# Changing a minibinder against a DUF1203 domain-containing protein

The target is a DUF1203 domain-containing protein from Actinomycetes.

Target sequence: MTTVHAIDPAHLDAVRAAGDDGHGNALRPFPASGDGEPLRCCLRYARAGEAIGLISYAPLPGPSVWREVGPVYVHAETCAGWRSDGLPDELRRGPRVLRTYRPDGTMNYAHNTLADDDQDLEPLLDKLLALPDVGAVHVRTVLPQCFLYAVTA

Starting binder sequence: MSKNDKLILKYFRKMLEFIFKELGLDINSEEFEKVFNKYKDKALEYFKKGKMNQLEAMIIQYLQS

The two are predicted to dock like this:
């Protein structure tokens, strides 16, 4: 029904090969603390001691006036990636910002919304993606508003 | 006020508490409530426009000036 998109593995492998995120920042691996580091390559929290990096990433294809570049945690080395059906178990509940876009990639202000603490995102995402003027939803953290993953019908 | 607006303001209050704590300011002060009320309409607008990071920066600038 809904499709969840982690960051494209080809993009991350290019970042790893270059040692650079394409936004002026070096990829500098460090051991994860294990204290709330959601990995956008595989859509789970990092375990303490895993080699990870903090890089800049733009989830919208450019050019767009709504294009944002922001921080995302990724594994420092190629990993198994995201391969499951449905929402990622560790990242499927609120609180979350749900930022909506039209099929043409413009931001849909009228449908931007927020999921409350412990609210399962799936029913809300299903409702949003059923709307003809919603082509994609970005799930973001609430307080730093960092990108987690995109969802399409 | 819609349910969505109430939720936005709930999380805006949490953002403001974090800002106050990081700056060493008292979250139980009259200034906290004054700043919350000063910016609550902007919080509703900026959330809907995807600009909450800009609002956070604006409030930090105000408190440090």
């Amino acid at each position: 029904m809904t499709t969840v998109h982690a960051i494209d593995p080809a993009h991350l492998d290019a970042v790893r090969a270059a040692g650079d995120d394409g936004h002026g920042n070096a990829l500098r691996p460090f051991p994860a603390s294990g204290d709330g580091e959601p990995l956008r390559c595989c859509l789970r929290y990092a375990r303490a001691g895993e080699a990870i990096g903090l890089i800049s990433y733009a989830p919208l294809p450019g050019p767009s006036v709504w294009r944002e570049v922001g921080p995302v945690y990724v594994h420092a080395e190629t990993c198994a990636g995201w391969r499951s059906d449905g929402l990622p178990d560790e990242l499927r509940r609120g609180p979350r910002v749900l930022r909506t876009y039209r099929p043409d990639g413009t931001m849909n202000y009228a449908h931007n919304t927020l999921a409350d603490d412990d609210q399962d995102l799936e029913p809300l995402l299903d409702k949003l993606l059923a709307l003809p003027d919603v082509g994609a939803v970005h799930v973001r953290t609430v307080l730093p508003q960092c990108f987690l993953y995109a969802v399409t019908a | 006020m819609s349910k969505n607006d109430k939720l936005i303001l709930k999380y805006f209050r949490k953002m403001l508490e974090f800002i106050f704590k990081e700056l060493g300011l008292d979250i139980n002060s009259e200034e906290f409530e004054k700043v919350f009320n000063k910016y609550k309409d902007k919080a509703l607008e900026y959330f809907k426009k995807g600009k909450m990071n800009q609002l956070e920066a604006m409030i930090i600038q105000y408190l440090q000036s």

All structures and binding effects described here are inferred by computation, not observed in experiments.

## 1. Tyr11His

What happens when Tyr11His puts a smaller ring in the binder's first helix?

The variant ranks far lower than the parent sequence, meaning the best design so far, and is discarded. Tyr11 rests against the target's Pro95, Leu114 and Val142 and hydrogen-bonds to Asp116 and the Asp117 backbone. With histidine, no reliable complex is predicted. The shorter, more polar side chain probably cannot both cover the nonpolar patch and reach those partners.

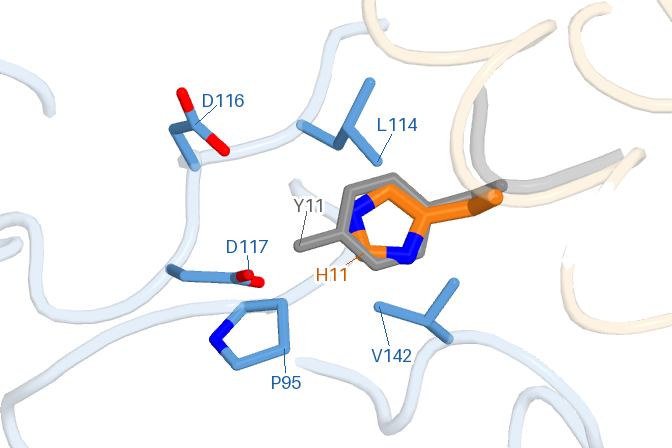
Tyr11His, with the old side chain in gray, the new one in orange, and target residues Pro95, Leu114, Asp116, Asp117 and Val142 in blue. These views use one predicted model apiece and draw its polar contacts as dashes; the description keeps to bonds found in a majority of the models.

## 2. Leu7Lys/Met52Asn/Asn53Lys

How does Leu7Lys/Met52Asn/Asn53Lys, spanning the first and third helices, fare?

Predicted affinity decreases sharply, and the binder's placement becomes uncertain. In the parent sequence, Leu7 lies against target Leu114 and Asp116, Met52 meets target Gln145, and Asn53 grazes target Pro144 and Gln145. Making two nonpolar contact residues polar may be costly, but no single change can be blamed.

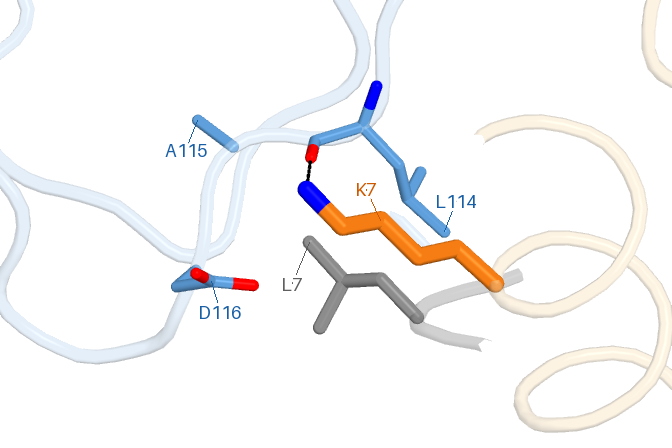
Leu7Lys beside target Leu114, Ala115 and Asp116.

## 3. Tyr62Glu

Does Tyr62Glu, near the end of the third helix, make a difference?

It ranks higher and becomes the parent sequence. Neither tyrosine nor glutamate touches the target consistently, so contacts do not explain the gain. An effect on the binder's own helix or overall charge is possible.

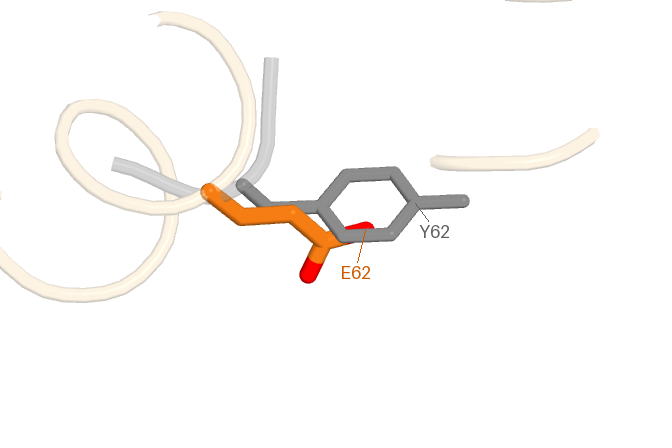
Tyr62Glu, with no target residue near enough to draw.

## 4. Gly50Phe

What follows when Gly50Phe adds a ring to the loop between the second and third helices?

Predicted affinity is much lower, with no dependable binding arrangement. Gly50 sits just within reach of the target's Glu68, Arg99, Met107 and Asn112. There may be no room for a ring, or the loop may need a backbone shape that glycine adopts most easily.

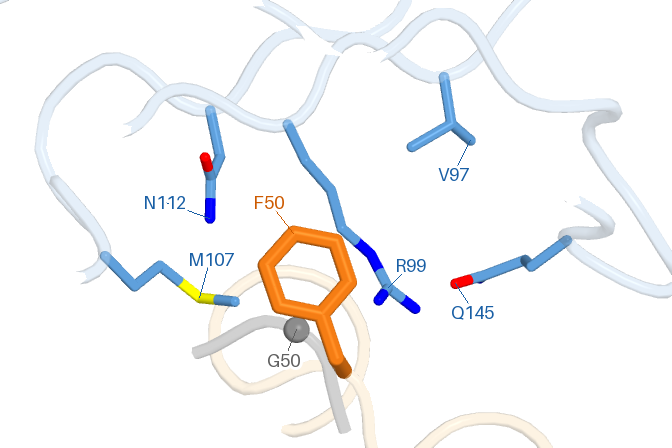
Gly50Phe among target Val97, Arg99, Met107, Asn112 and Gln145.

## 5. Asn4Gly/Lys10Arg/Met15Glu

Where does Asn4Gly/Lys10Arg/Met15Glu, all in the first helix, rank?

It ranks far lower, and the complex cannot be modelled with confidence. Beforehand, Asn4 hydrogen-bonds to target Thr113, Lys10 forms a salt bridge with target Asp116, and Met15 brushes target Leu143. Glycine removes a polar side chain and may loosen the helix, while glutamate brings negative charge near the target's loop. Their effects cannot be separated from the arginine's.

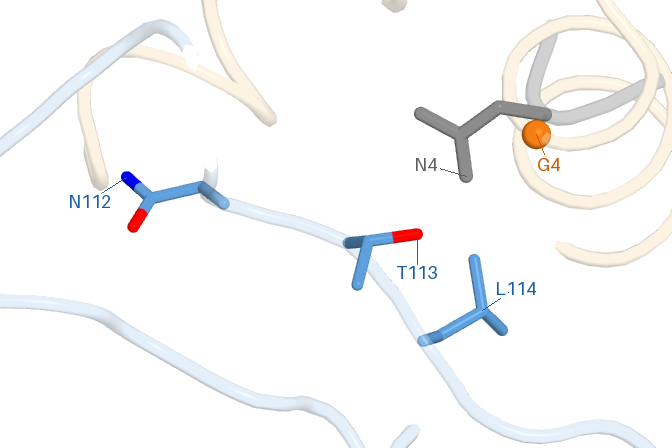
Asn4Gly near target Asn112, Thr113 and Leu114.

## 6. Lys49Glu

What does the charge reversal Lys49Glu do in the second helix?

Predicted affinity decreases, so lysine stays. Both side chains lie against target Tyr109, leaving no lost contact to account for the result. An aromatic face generally suits a positive neighbor better than a negative one, which may be the difference.

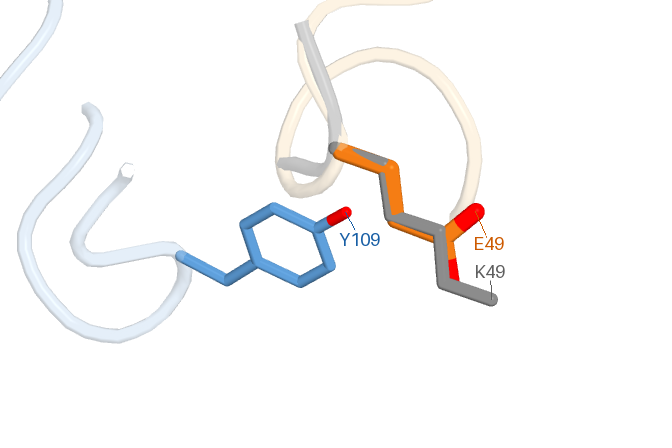
Lys49Glu next to target Tyr109.

## 7. Leu7Phe/Lys49Arg/Asn53Ile

How does the binder respond to the bulkier side chains of Leu7Phe/Lys49Arg/Asn53Ile?

The variant ranks much lower and finds no convincing position on the target. Phenylalanine could crowd the spot where Leu7 meets target Leu114 and Asp116. However, the binder residues facing target Tyr109 and Gln145 change too, so the cause remains open.

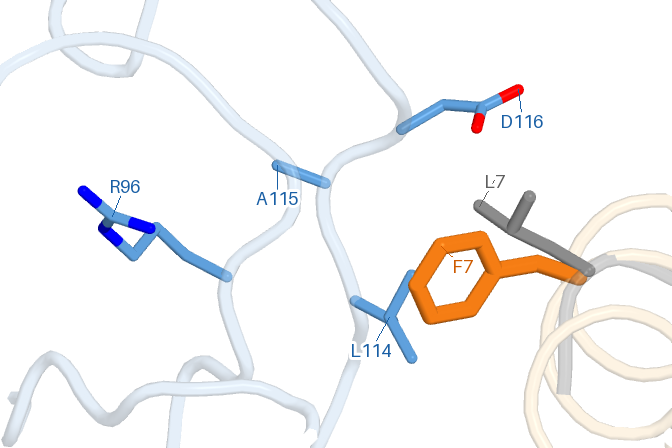
Leu7Phe, overlaid on the earlier design's pose, with target Arg96, Leu114, Ala115 and Asp116.

## 8. Phe18Asn

Phe18Asn trades a ring in the first helix for a small amide. What is the effect?

Predicted affinity increases, and the change joins Tyr62Glu in the parent sequence. Phe18 has no lasting target contact, and Asn18 only skims target Leu143. Elsewhere, binder Asn4 now nestles against target Thr113 and hydrogen-bonds to the target's Leu114 backbone, while binder Asn53 settles against target Gln145. The benefit may come indirectly, from a shift in how the binder sits.

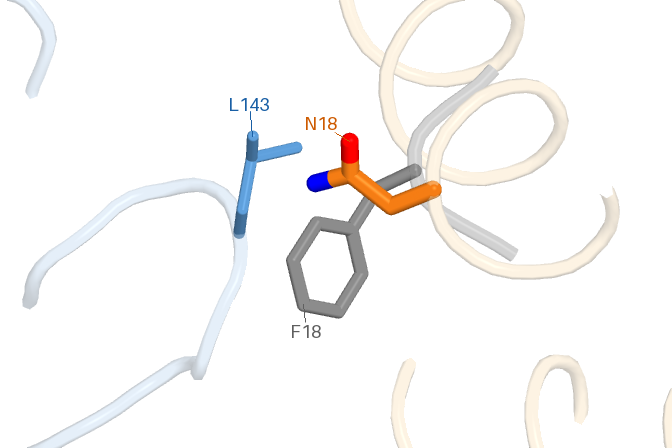
Phe18Asn with target Leu143.

## 9. Leu7Met/Tyr11Val/Phe47Trp

What comes of resizing hydrophobic side chains with Leu7Met/Tyr11Val/Phe47Trp?

Predicted affinity is far lower, and no trustworthy complex emerges. In the parent sequence, Phe47 on the second helix covers target Val97, Asn112, Thr113 and Leu114. Leu7 touches target Asp116, and Tyr11 hydrogen-bonds to it while covering the nearby nonpolar patch. Shape seems to matter beyond hydrophobicity, although this variant does not isolate any one position.

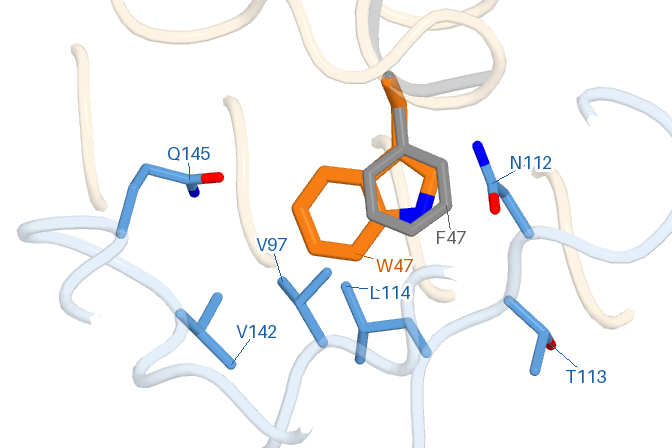
Phe47Trp, superimposed on the earlier design's pose, with target Val97, Asn112, Thr113, Leu114, Val142 and Gln145.

## 10. Lys48Asn

How does Lys48Asn, late in the second helix, compare with the parent sequence?

It ranks lower. The residue's backbone still hydrogen-bonds to target Asn112. Binder Ile8 gains contact with target Leu114, but binder Asn4 loses its bond to that residue's backbone. Asparagine favors helices less than lysine does and may subtly disturb the binder's seating.

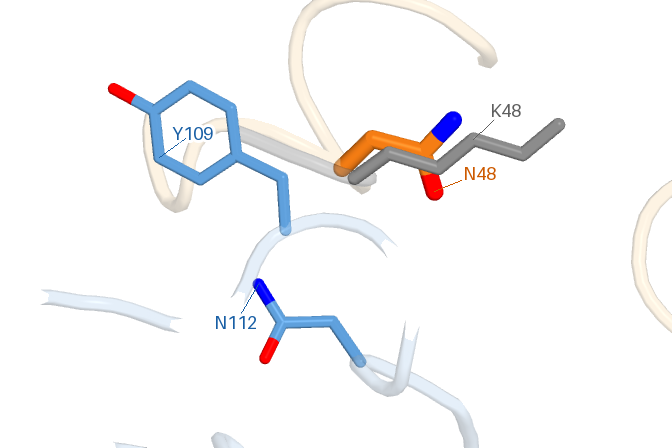
Lys48Asn beside target Tyr109 and Asn112.

## 11. Lys48Gly

What if Lys48Gly removes that side chain altogether?

Predicted affinity decreases greatly, and Lys48 is kept. The backbone bond to target Asn112 again survives, and target Asp117 gains a salt bridge with binder Lys10 and a hydrogen bond with binder Tyr11. Yet binder Asn4 loses its bond to the target's Leu114 backbone, and binder Asn53 no longer rests on target Gln145. Glycine is a still poorer helix former than asparagine, so a structural role for lysine would fit both variants.

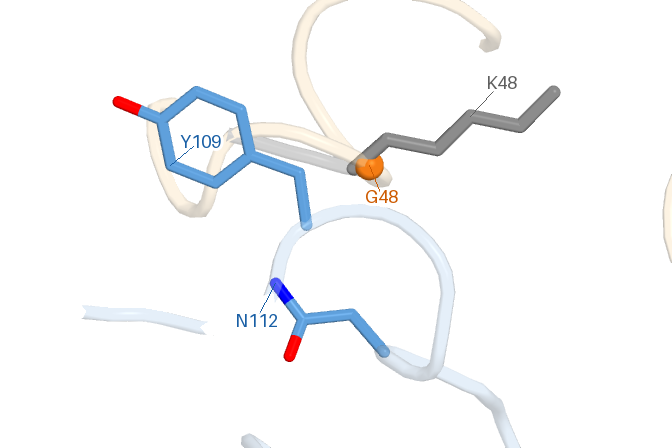
Lys48Gly beside target Tyr109 and Asn112.

## 12. Gly50Tyr

How does a hydroxyl-bearing ring, introduced by Gly50Tyr, fare in the binder's loop?

This variant ranks far lower. As with phenylalanine, glycine's light contacts with the target give way to an unresolved complex. The hydroxyl offers no rescue, which suggests that bulk or backbone geometry is the obstacle.

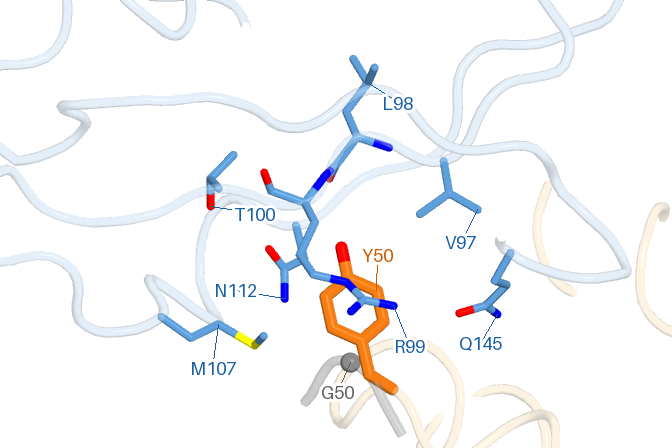
Gly50Tyr with target residues including Val97, Arg99, Met107, Asn112 and Gln145.

## 13. Asn53Gly

What does Asn53Gly do near the start of the third helix?

Predicted affinity is lower, and the change is dropped. Asn53 leans on target Gln145, whereas glycine makes no persistent contact. Losing that packing is a plausible cause, perhaps along with a more flexible helix.

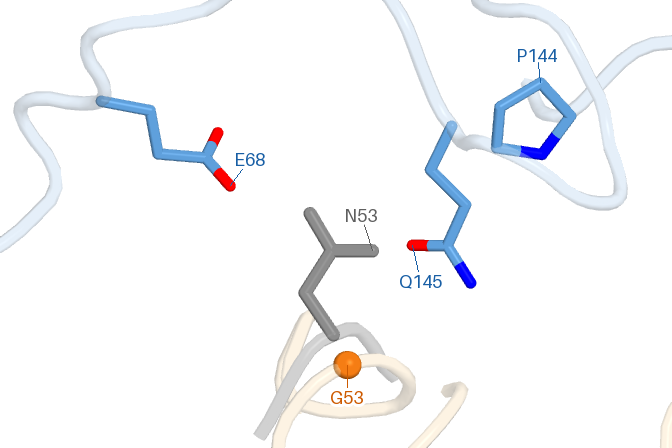
Asn53Gly near target Glu68, Pro144 and Gln145.

## 14. Tyr11Val

Where does Tyr11Val rank when made alone?

It ranks much lower, leaving the binding mode undefined. Valine cannot reproduce tyrosine's hydrogen bond to target Asp116 and is probably too short to span target Pro95, Leu114 and Val142. This change alone could account for variant 9, which therefore says little about Leu7Met or Phe47Trp.

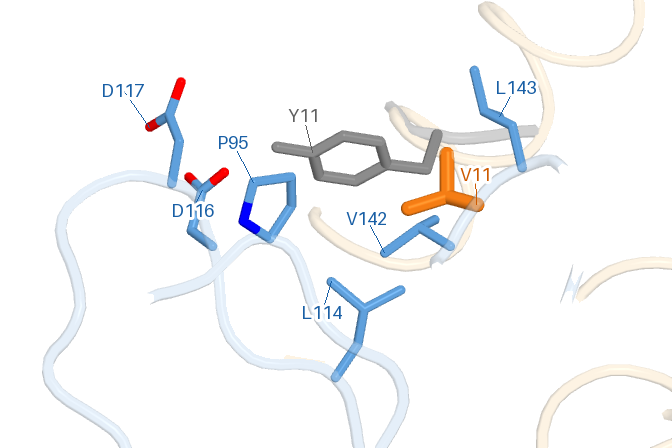
Tyr11Val, overlaid on the earlier design's pose, with target Pro95, Leu114, Asp116, Asp117, Val142 and Leu143.

## 15. Asn53Arg

What happens when Asn53Arg supplies a long, positively charged side chain?

Predicted affinity is higher, and Arg53 enters the parent sequence. It keeps asparagine's packing against target Gln145, adds hydrogen bonds with that residue involving each partner's backbone, and forms a salt bridge with target Glu68. These gains apparently outweigh the nearby positive charge of target Arg140. Binder Ile8 also gains contact with target Leu114, and binder Lys48 adds a hydrogen bond to the target's Asn112 backbone.

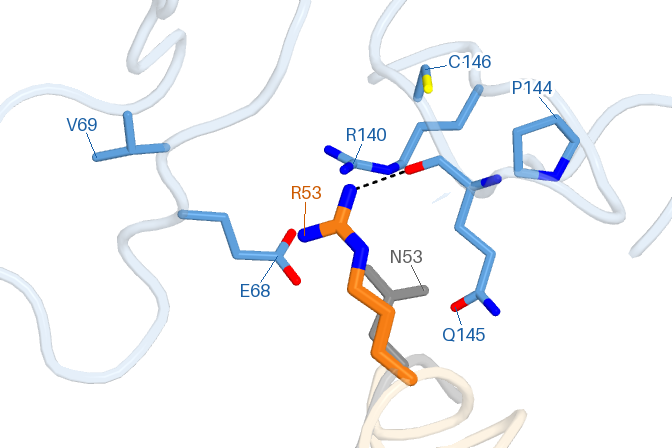
Asn53Arg among target Glu68, Val69, Arg140, Pro144, Gln145 and Cys146.

## 16. Lys14Ala

Does trimming a side chain in the first helix with Lys14Ala matter?

The variant ranks lower, so Lys14 remains. Alanine still touches target Leu143, as lysine does. Binder Tyr11 gains a hydrogen bond to the target's Asp117 backbone but loses packing against target Asp116, and the backbone of binder Arg53 loses its bond to target Gln145. Lysine's longer chain may help hold the wider interface in position.

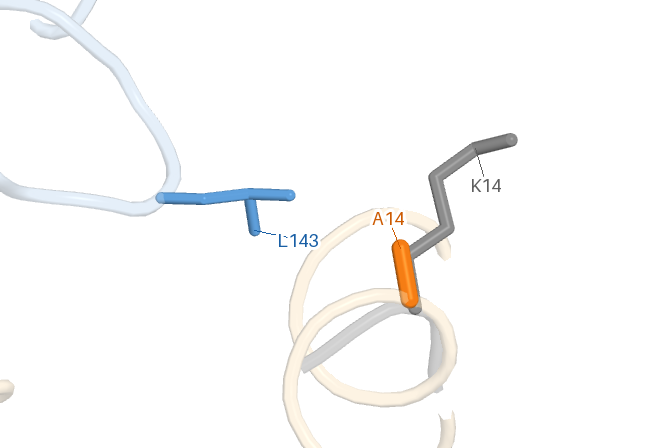
Lys14Ala next to target Leu143.

## 17. Asn4Gln/Met15Lys/Gln61Glu

What is the combined effect of Asn4Gln/Met15Lys/Gln61Glu?

Predicted affinity increases, and all three changes are carried forward. Gln4 keeps the hydrogen bond to the target's Leu114 backbone but gives up asparagine's contacts with target Thr113. Lys15 hydrogen-bonds to the backbone of target Leu143, a residue that methionine only brushes. Position 61 has no steady target contact either way. Binder Arg53 gains a bond to the target's Pro144 backbone while losing the one from its own backbone to target Gln145. Lysine's amine suits a backbone carbonyl and may contribute, but the gain belongs to the set.

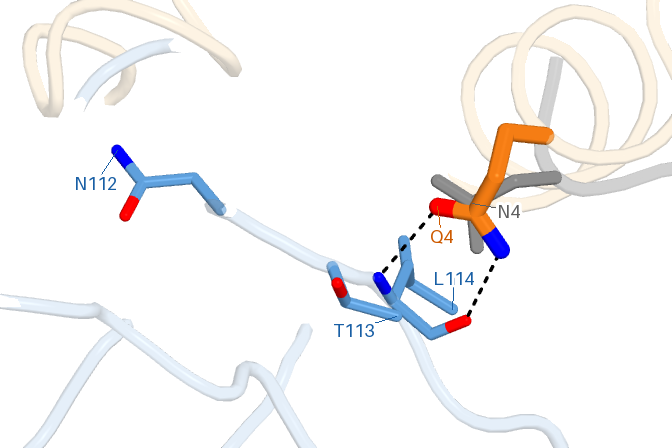
Asn4Gln near target Asn112, Thr113 and Leu114.

## 18. Leu7Asn

How does Leu7Asn, a polar replacement of roughly similar shape, perform?

Predicted affinity decreases steeply, and the binder can no longer be placed reliably. Leu7 lies across target Leu114 and Asp116. An amide probably makes a poor substitute for that nonpolar cover, a reading consistent with the earlier variant containing Leu7Lys.

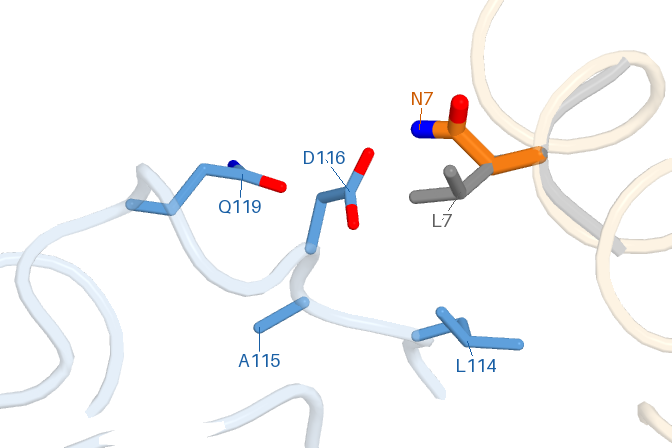
Leu7Asn, superimposed on the earlier design's pose, with target Leu114, Ala115, Asp116 and Gln119.

## 19. Ile8Val

What results when Ile8Val shortens the neighboring side chain by one carbon?

Predicted affinity is essentially unchanged, and the parent sequence is retained. Both isoleucine and valine contact target Leu114, so the extra carbon appears to add little.

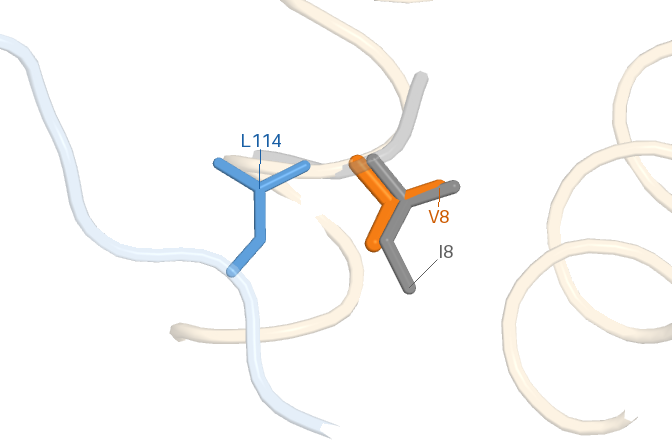
Ile8Val beside target Leu114.

## What this target wants from a binder

The best design is variant 17, which ranks far higher than the start and carries Asn4Gln/Met15Lys/Phe18Asn/Asn53Arg/Gln61Glu/Tyr62Glu.

Final binder sequence: MSKQDKLILKYFRKKLENIFKELGLDINSEEFEKVFNKYKDKALEYFKKGKMRQLEAMIIEELQS

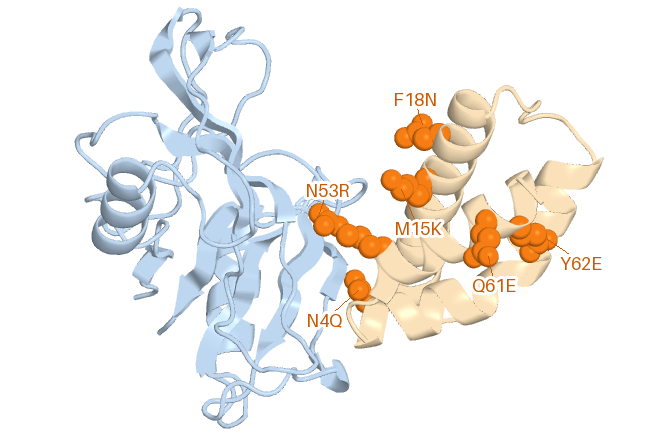
The whole final complex, with the target in pale blue, the binder in pale orange, and side chains that differ from the start as orange spheres.

The predictions favor a closely fitted hydrophobic cluster around target Leu114. The binder supplies leucine at position 7, isoleucine or valine at 8, phenylalanine at 47 (never changed alone), and tyrosine at 11, which also covers target Pro95, Val142 and Leu143 and hydrogen-bonds to target Asp116.

Around this cluster, they favor long side chains, mostly positive. Binder Lys10 pairs with target Asp116, Lys14 and Lys15 engage target Leu143, Lys48 bonds to target Asn112, and Lys49 rests on target Tyr109, while Gln4 reaches the target's Leu114 backbone. Binder Met52 and Arg53 lie against target Gln145. Arginine ranks highest of the residues tried at 53 and bonds to the target's Pro144 backbone, although its salt bridge to target Glu68 is not among the final design's steady contacts. Polar replacements for the outlying aromatics at binder positions 18 and 62 are also favored.

The predictions disfavor smaller residues at binder position 11, a polar residue at 7, aromatic rings in place of Gly50, negative charge at 49, and shortened side chains at 14, 48 and 53.